Mutating a nanobody against a Synechococcales DUF3104 protein

The target was a DUF3104 domain-containing protein from Synechococcales, or possibly one domain of it: MQSYKADSMPTENLNQGDCVQLLDEENLFQIIGIDTEHEKCWVRQWPLLPKGSPVFEISIQQIASP

The site was a patch of strands and adjoining loops, and the starting binder was a 125-residue nanobody: QVQLQESGGGLVQAGGSLRLSCTTSGFIDENSSISWFRQAPGEEREFVGAIVLVVDFTDYADSVEGRFTISRDNAKNTFYLQMNSLKTEDTAVYYCARGDVTKRLDYGPEDFDVWGQGTQVTVSS

The two are predicted to dock like this:
Amino acid sequence: MQSYKADSMPTENLNQGDCVQLLDEENLFQIIGIDTEHEKCWVRQWPLLPKGSPVFEISIQQIASP
Amino acid sequence: QVQLQESGGGLVQAGGSLRLSCTTSGFIDENSSISWFRQAPGEEREFVGAIVLVVDFTDYADSVEGRFTISRDNAKNTFYLQMNSLKTEDTAVYYCARGDVTKRLDYGPEDFDVWGQGTQVTVSS
Repeated sequence: MQSYKADSMPTENLNQGDCVQLLDEENLFQIIGIDTEHEKCWVRQWPLLPKGSPVFEISIQQIASP
Repeated sequence: QVQLQESGGGLVQAGGSLRLSCTTSGFIDENSSISWFRQAPGEEREFVGAIVLVVDFTDYADSVEGRFTISRDNAKNTFYLQMNSLKTEDTAVYYCARGDVTKRLDYGPEDFDVWGQGTQVTVSS
């Protein structure tokens, strides 16, 4: 996935299971779910931590393009 | 205010199975993580597994993956921890806890704002 804009982030390029980079983060995150209506998704750190990688909500605007 | 109550603990032989229940009172918001923790004597509380309600996603610690399963029964306001192939190392007090996934969690106990009182599981050899 290669496209994004700061003022408009289309969600059709995001899919459950994709690994993405977040702004100001070094790690990748796997998308667990997407809510396009409210421009948010749920992610977990990738690769998985040995004790599990907690799922948490982010704004889609936090997703960086490669 | 939501409250959590565990039940179903007891004595079981190694290789056996046991199902724990976590009954909730009050409203459970879909932004909740309902998680199971355990604590053996002299040890810190450790994460066992979680269900994240808004995405219906379960996650488990490596030590229990493939042996333990979390499920829910919305009609009974209850979450279950099915424990199979139990080992003596699984002996602990088991707790259920609620956390808020709109915040970044790390499965530390301090990230969870509601706790049950715990139920003892003892696995004999």

Numbering runs sequentially along each chain and follows no antibody scheme. All structures were computer models, and every effect on binding was predicted from them rather than measured.

At the start, the binder's CDR2 lay against target Ile32, Trp42, Arg44 and Val55. CDR3 reached target Glu25, Phe29 and the stretch from Gly52 to Glu57. Each candidate was made from, and compared with, the best design so far, called the parent. Mutations always refer to the binder.

The first candidate was R104L. In CDR3, Arg104 had formed a salt bridge with target Glu25 and rested against target Phe29 and Phe56. Predicted binding was impaired, and the parent was kept. Leu104 made no lasting contact, which suggested that a shorter, purely hydrophobic side chain suited this partly polar spot poorly.

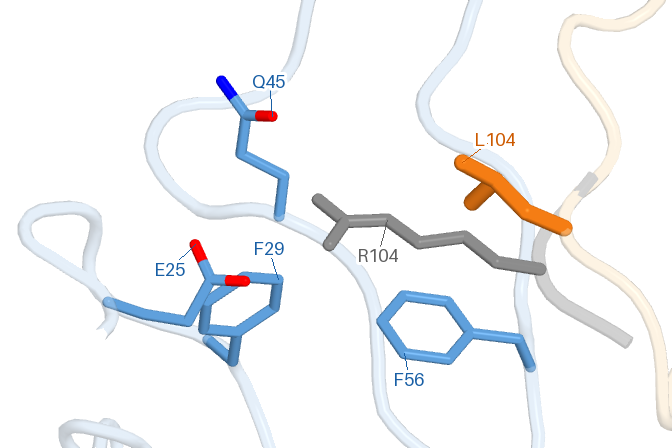
R104L near target Glu25, Phe29, Gln45 and Phe56, with the old side chain gray, the new one orange and target residues blue. Dashes in these pictures mark polar contacts in a single prediction; the text follows the consensus of the predictions, so the two can differ.

Next came V54Y, V55Q and V101Y together. Binder Val54 had touched target Trp42, binder Val55 had touched target Ile32 and Trp42, and binder Val101 had shared a backbone hydrogen bond with target Glu57. Computed affinity fell far below the parent's. The model could not place this binder reliably, so neither a contact nor an individual mutation could be blamed.

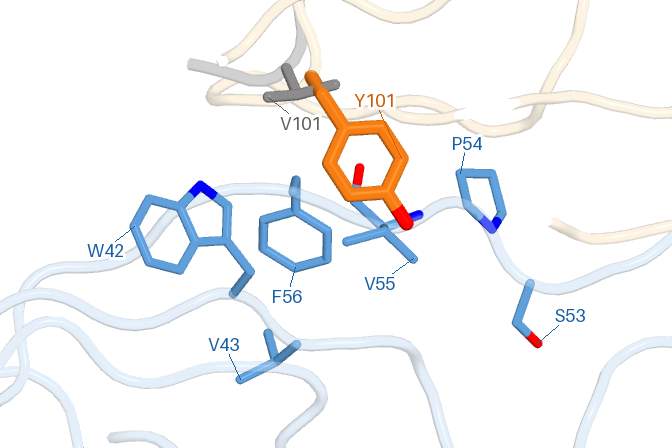
V101Y laid onto the parent's pose, near target Trp42, Pro54, Val55 and Phe56.

F57W enlarged a CDR2 ring that sat against target Ile32, Arg44 and Val55. In the modelled complex, it bound about as favorably as the parent and was not adopted. Trp57 kept the same partners, and binder Asp62 gained a backbone hydrogen bond with target Pro50. Either aromatic side chain apparently covered this patch adequately.

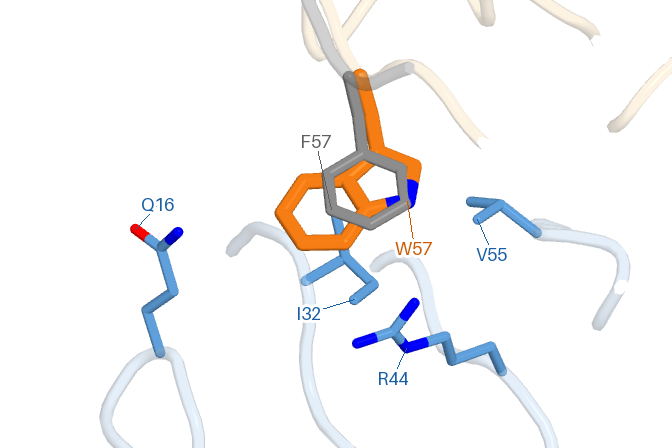
F57W beside target Gln16, Ile32, Arg44 and Val55.

V54Y was then tried alone, replacing the CDR2 valine that leaned on target Trp42. This mutant was expected to bind less avidly than the parent. Tyr54 still touched Trp42 and added packing and a hydrogen bond with target Asp35, so the contacts did not explain the decline. The larger side chain may have been awkward to accommodate.

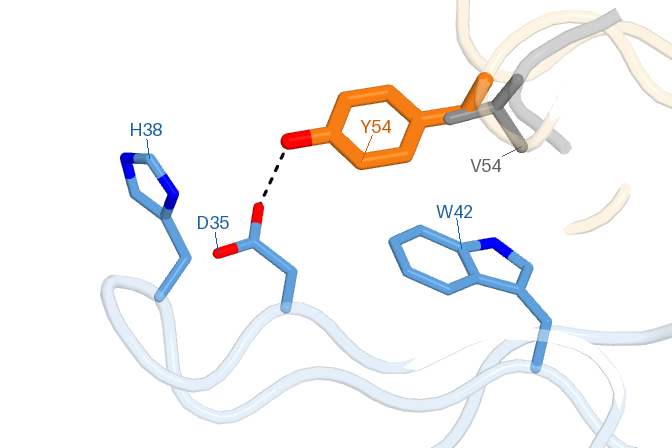
V54Y beside target Asp35, His38 and Trp42.

Another candidate combined V54I, V101I and Y107Q. The valines had contacted target Trp42 and the Glu57 backbone, respectively, while Tyr107 in CDR3 had lain along target Gly52, Ser53 and Pro54. The predicted verdict was strongly unfavorable, and no dependable binding orientation emerged. Losing the ring against that loop may have mattered, but Y107Q was not tested alone.

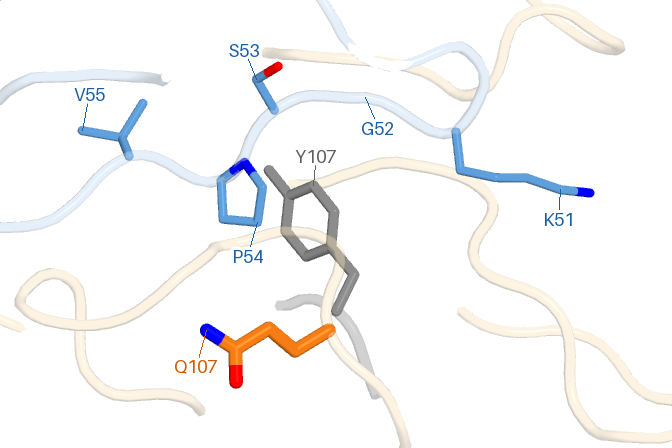
Y107Q laid onto the parent's pose, along target Lys51 to Val55.

R104F put an aromatic ring in place of the arginine that engaged target Glu25, Phe29 and Phe56. Modelled binding was impaired. Phe104 retained only the contact with Phe56. Despite the aromatic neighbors, this position seemed to prefer a flexible side chain with a polar tip.

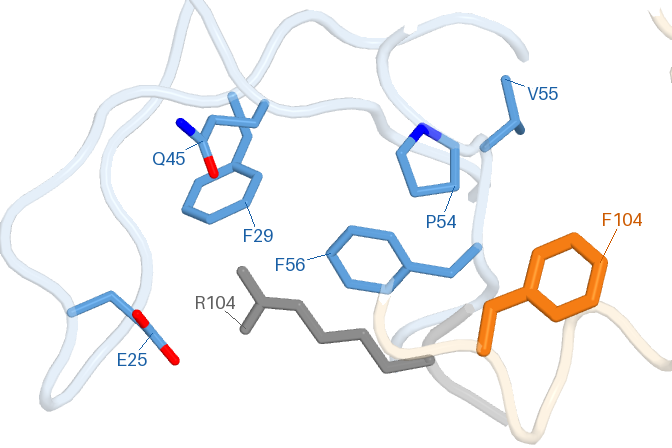
R104F among target Glu25, Phe29, Gln45 and Phe56.

D59R reversed the charge of a CDR2 residue that just grazed target Arg44, Gly52 and Ser53. Predicted affinity dropped steeply from the parent's, and the binder's placement became uncertain. Repulsion between the new arginine and target Arg44 was a plausible cause.

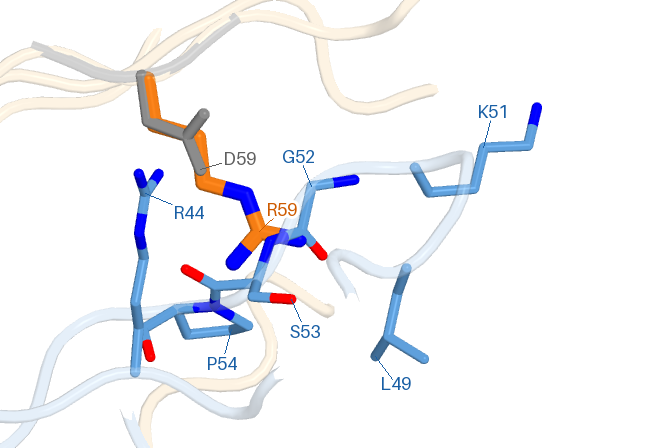
D59R laid onto the parent's pose, near target Arg44, Lys51, Gly52 and Ser53.

T102D, L105V and Y107V all fell in CDR3. Binder Thr102 had brushed target Glu57, binder Leu105 had brushed target Pro54 and Val55, and binder Tyr107 had covered target Gly52 to Pro54. In the model, this candidate bound far less favorably than the parent and found no convincing position. An acid near Glu57 or the missing tyrosine ring could have contributed, but the effects were inseparable.

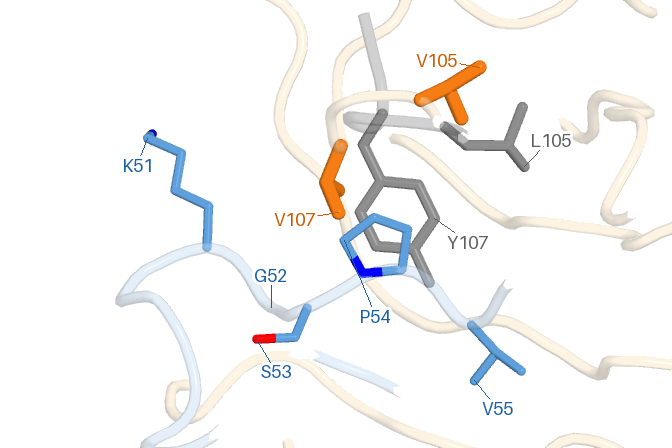
Y107V and L105V beside target Lys51 to Val55.

G99R added a long, charged side chain at a CDR3 position that had no stable contact with the target. The mutant was expected to bind more avidly and became the new parent. Arg99 rested on target Pro54 and hydrogen-bonded to the backbone of target Val55. Arginine probably helped by carrying a hydrogen-bond donor across a gap that glycine could not span.

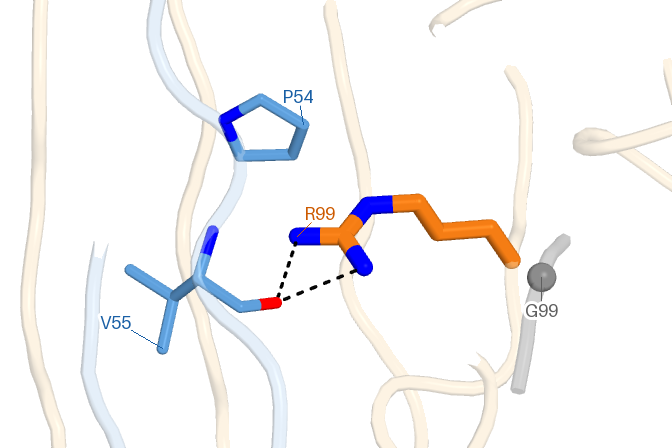
G99R beside target Pro54 and Val55.

D106L replaced a CDR3 aspartate that made no persistent target contact. The computed verdict was favorable, and the mutation was carried forward. Leu106 made none either. Binder Thr102 and Leu105 settled against target Glu57 and Phe56, respectively, while binder Arg104 lost its hold on target Glu25, Phe29 and Phe56. These shifts did not clearly explain the gain, though removing the charge may have changed how the loop sat.

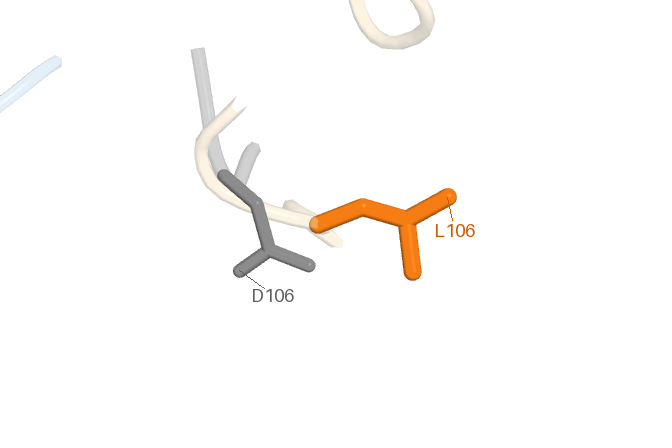
D106L, with no target residue close enough to be drawn.

S33E in CDR1 was combined with L105G and G108E in CDR3. Binder Ser33 and Gly108 had lacked steady partners, while Leu105 had pressed against target Pro54 and Phe56. Predicted binding improved, and all three mutations entered the parent. Glu108 formed a salt bridge with target Lys51, whereas Glu33 and Gly105 only skimmed target Pro54. Binder Arg104 regained target Glu25 and Phe29, and binder Val55 regained target Ile32, although binder Thr102 and Tyr107 let go of target Glu57 and Leu49, respectively. The new charge pair was an attractive explanation, but no candidate isolated it.

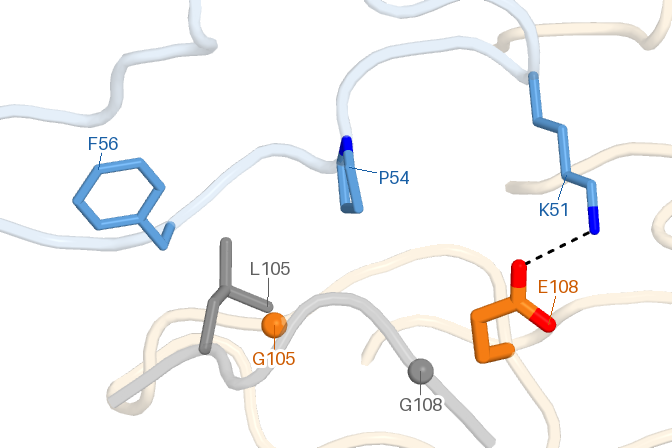
L105G and G108E near target Lys51, Pro54 and Phe56.

V52T, R99T and V101W followed. Binder Val52 had touched target Val55, binder Arg99 had bonded to that residue's backbone, and binder Val101 had paired with the backbone of target Glu57. Computed affinity declined sharply, so the parent stayed. Thr52 kept its contact, but Thr99 and Trp101 disengaged. The links from binder Arg104 to target Gln45 and from binder Glu108 to target Lys51 also disappeared. Threonine may have been too short at 99, or tryptophan too bulky at 101.

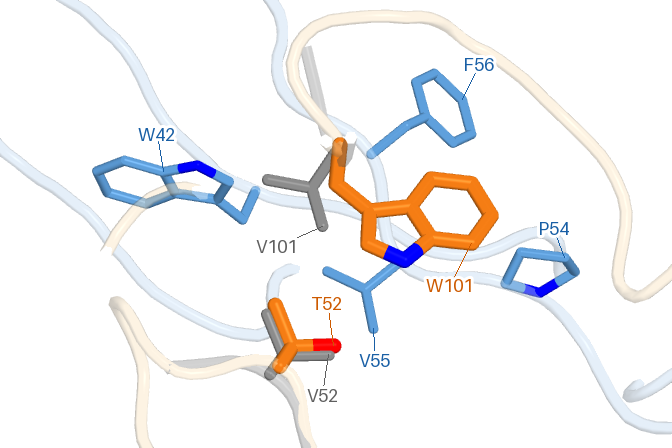
V101W and V52T near target Trp42, Pro54, Val55 and Phe56.

The next candidate carried R104I, L106H and Y107S. In the parent, Arg104 engaged target Glu25, Phe29, Gln45 and Phe56, Leu106 lightly met target Leu49 and Pro54, and Tyr107 lay along target Gly52 to Pro54. The modelled variant bound far less favorably. Ile104 kept only Phe56, Ser107 kept only Pro54, and His106 hardly reached Pro54. Lost polar bonds and thinner coverage of the target loop probably shared the blame.

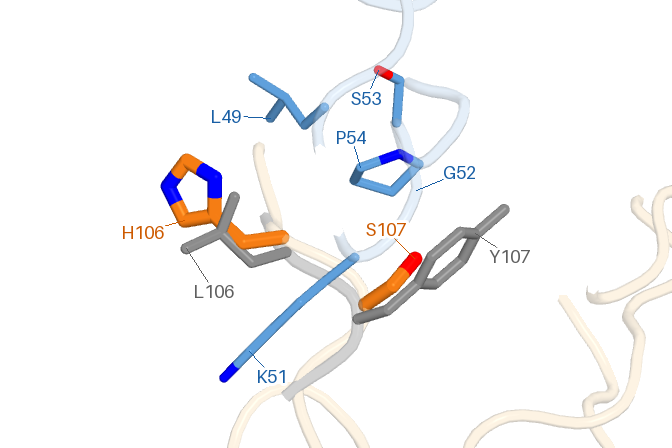
Y107S and L106H beside target Leu49 and Lys51 to Pro54.

F57M, D59E and R99F were tried together. Binder Phe57 had covered target Ile32 and Val55, binder Asp59 had grazed target Arg44 and Ser53, and binder Arg99 had bonded to the target Val55 backbone. This mutant was expected to bind far less avidly than the parent. Glu59 gained a salt bridge with target Arg44, packing against Gly52 and a hydrogen bond to the Ser53 backbone. However, Met57 held only Ile32, the Phe99 ring could not donate arginine's hydrogen bond, and binder Arg104 lost target Gln45. The losses apparently outweighed the gains.

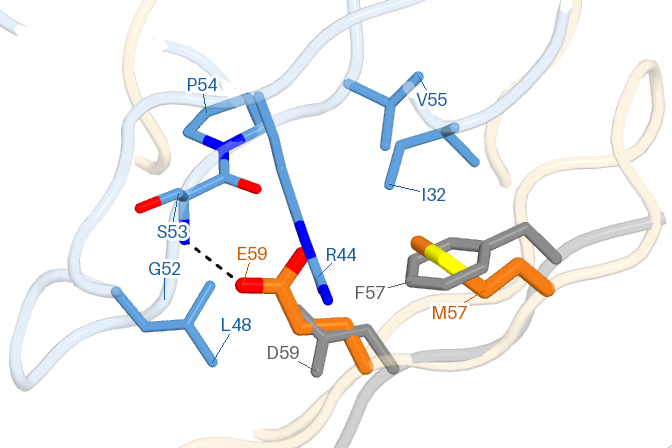
F57M and D59E near target Ile32, Arg44, Gly52, Ser53 and Val55.

R104K, G105N and L106I changed consecutive CDR3 residues. Arg104 had contacted target Glu25, Phe29, Gln45 and Phe56, while Gly105 and Leu106 had skimmed target Pro54, the leucine also brushing target Leu49. The predicted verdict was unfavorable. Lys104 kept the salt bridge and aromatic contacts but not the hydrogen bond to Gln45. Asn105 remained peripheral, Ile106 met Leu49, and binder Arg99 picked up Pro54. The decline may have arisen partly elsewhere, since binder Val55, Tyr107 and Glu108 lost target Ile32, Ser53 and Lys51, respectively.

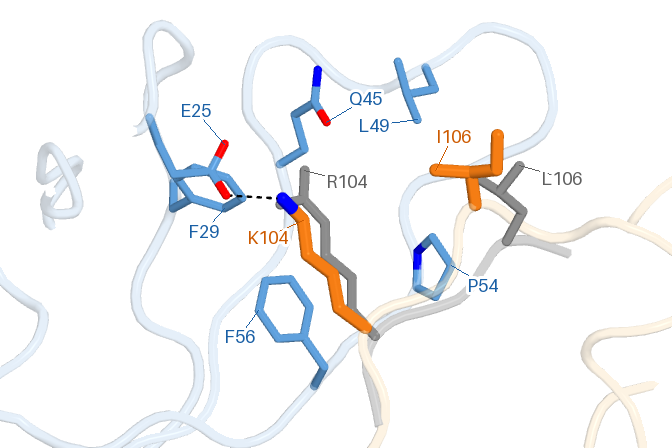
R104K and L106I near target Glu25, Phe29, Gln45, Leu49 and Phe56.

R104Q put a neutral amide where arginine had bonded to target Glu25 and Gln45 and lain against target Phe29 and Phe56. Predicted binding was essentially preserved, and the parent was retained. Gln104 touched only Phe56, which binder Val101 now contacted too. The salt bridge therefore seemed dispensable, at least when the replacement was polar and flexible.

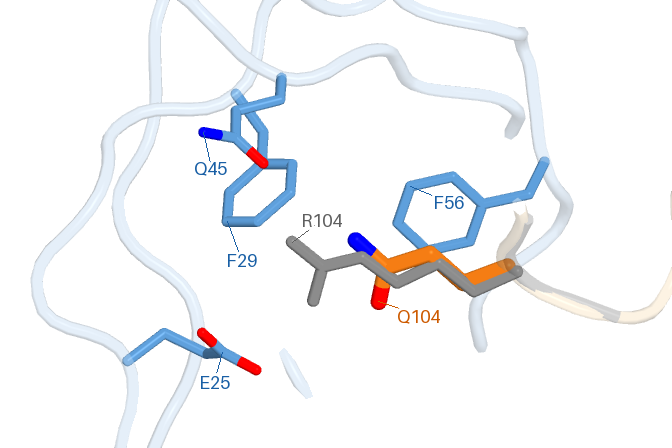
R104Q among target Glu25, Phe29, Gln45 and Phe56.

R104V exchanged the same arginine, with the same partners, for a short branched side chain. Computed affinity showed a large decline from the parent. Val104 scarcely reached target Glu25 and Phe56, and binder Arg99, Val101 and Glu108 all lost their polar links to the target. New contacts from binder Phe47, Asp59 and Asp62 to target Gly52, Ser53 and Pro50 did not compensate. Valine may have disturbed the seating of CDR3 as a whole.

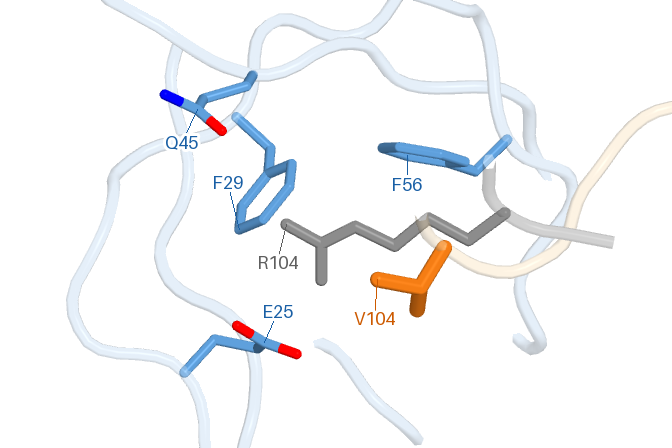
R104V among target Glu25, Phe29, Gln45 and Phe56.

L106M replaced the leucine that sat at the fringe of target Leu49 and Pro54. In the modelled complex, it bound about as favorably as the parent and was not adopted. Met106 rested against Leu49 to no evident benefit, suggesting that either hydrophobic residue served at this edge.

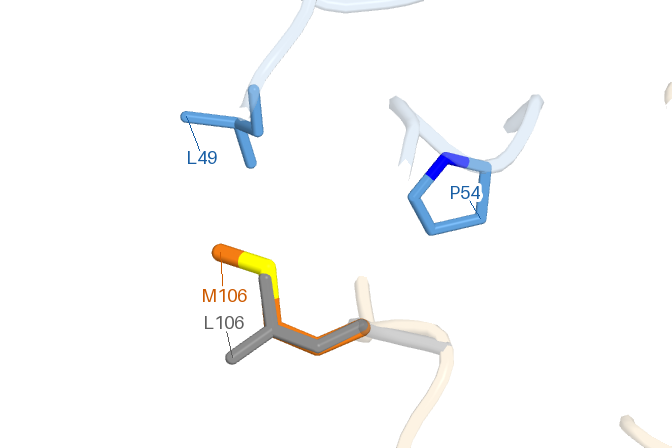
L106M beside target Leu49 and Pro54.

The best design overall carried S33E, G99R, L105G, D106L and G108E. It was predicted to bind far better than the starting nanobody, with a confidently modelled interface. Its sequence was: QVQLQESGGGLVQAGGSLRLSCTTSGFIDENSEISWFRQAPGEEREFVGAIVLVVDFTDYADSVEGRFTISRDNAKNTFYLQMNSLKTEDTAVYYCARRDVTKRGLYEPEDFDVWGQGTQVTVSS

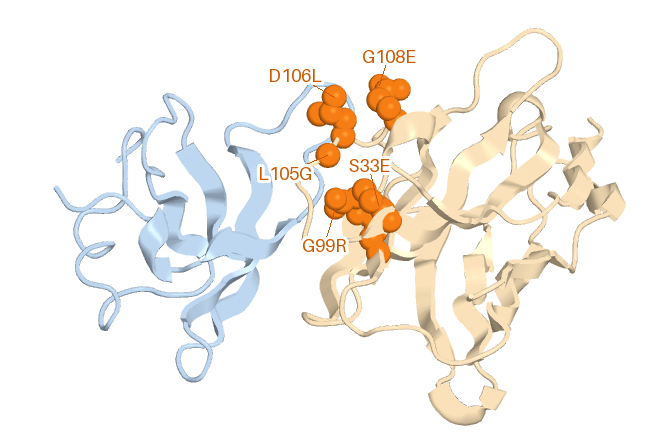
The whole final complex, with the target pale blue, the binder pale orange and the side chains that differ from the start as orange spheres.

Taken together, the predictions favored a hydrophobic CDR2 face over target Ile32, Trp42 and Val55, with compact valines at binder positions 52, 54 and 55 and an aromatic ring at 57. In CDR3, they favored Arg99 reaching the target Val55 backbone and a long polar residue at 104, either arginine or glutamine, beside target Phe56. Leucine or methionine was preferred to aspartate at 106. They also favored binder Val101 pairing with the target Glu57 backbone, binder Tyr107 covering target Gly52 to Pro54, and binder Glu108 facing target Lys51, although that evidence, like that for positions 52 and 55, came only from combined mutations.

The predictions argued against tyrosine at binder position 54, arginine at 59 near target Arg44, and hydrophobic replacements at 104. Every combination that replaced binder Arg99, Val101 or Tyr107 was also predicted to bind much more weakly, which makes those residues sensible ones to keep.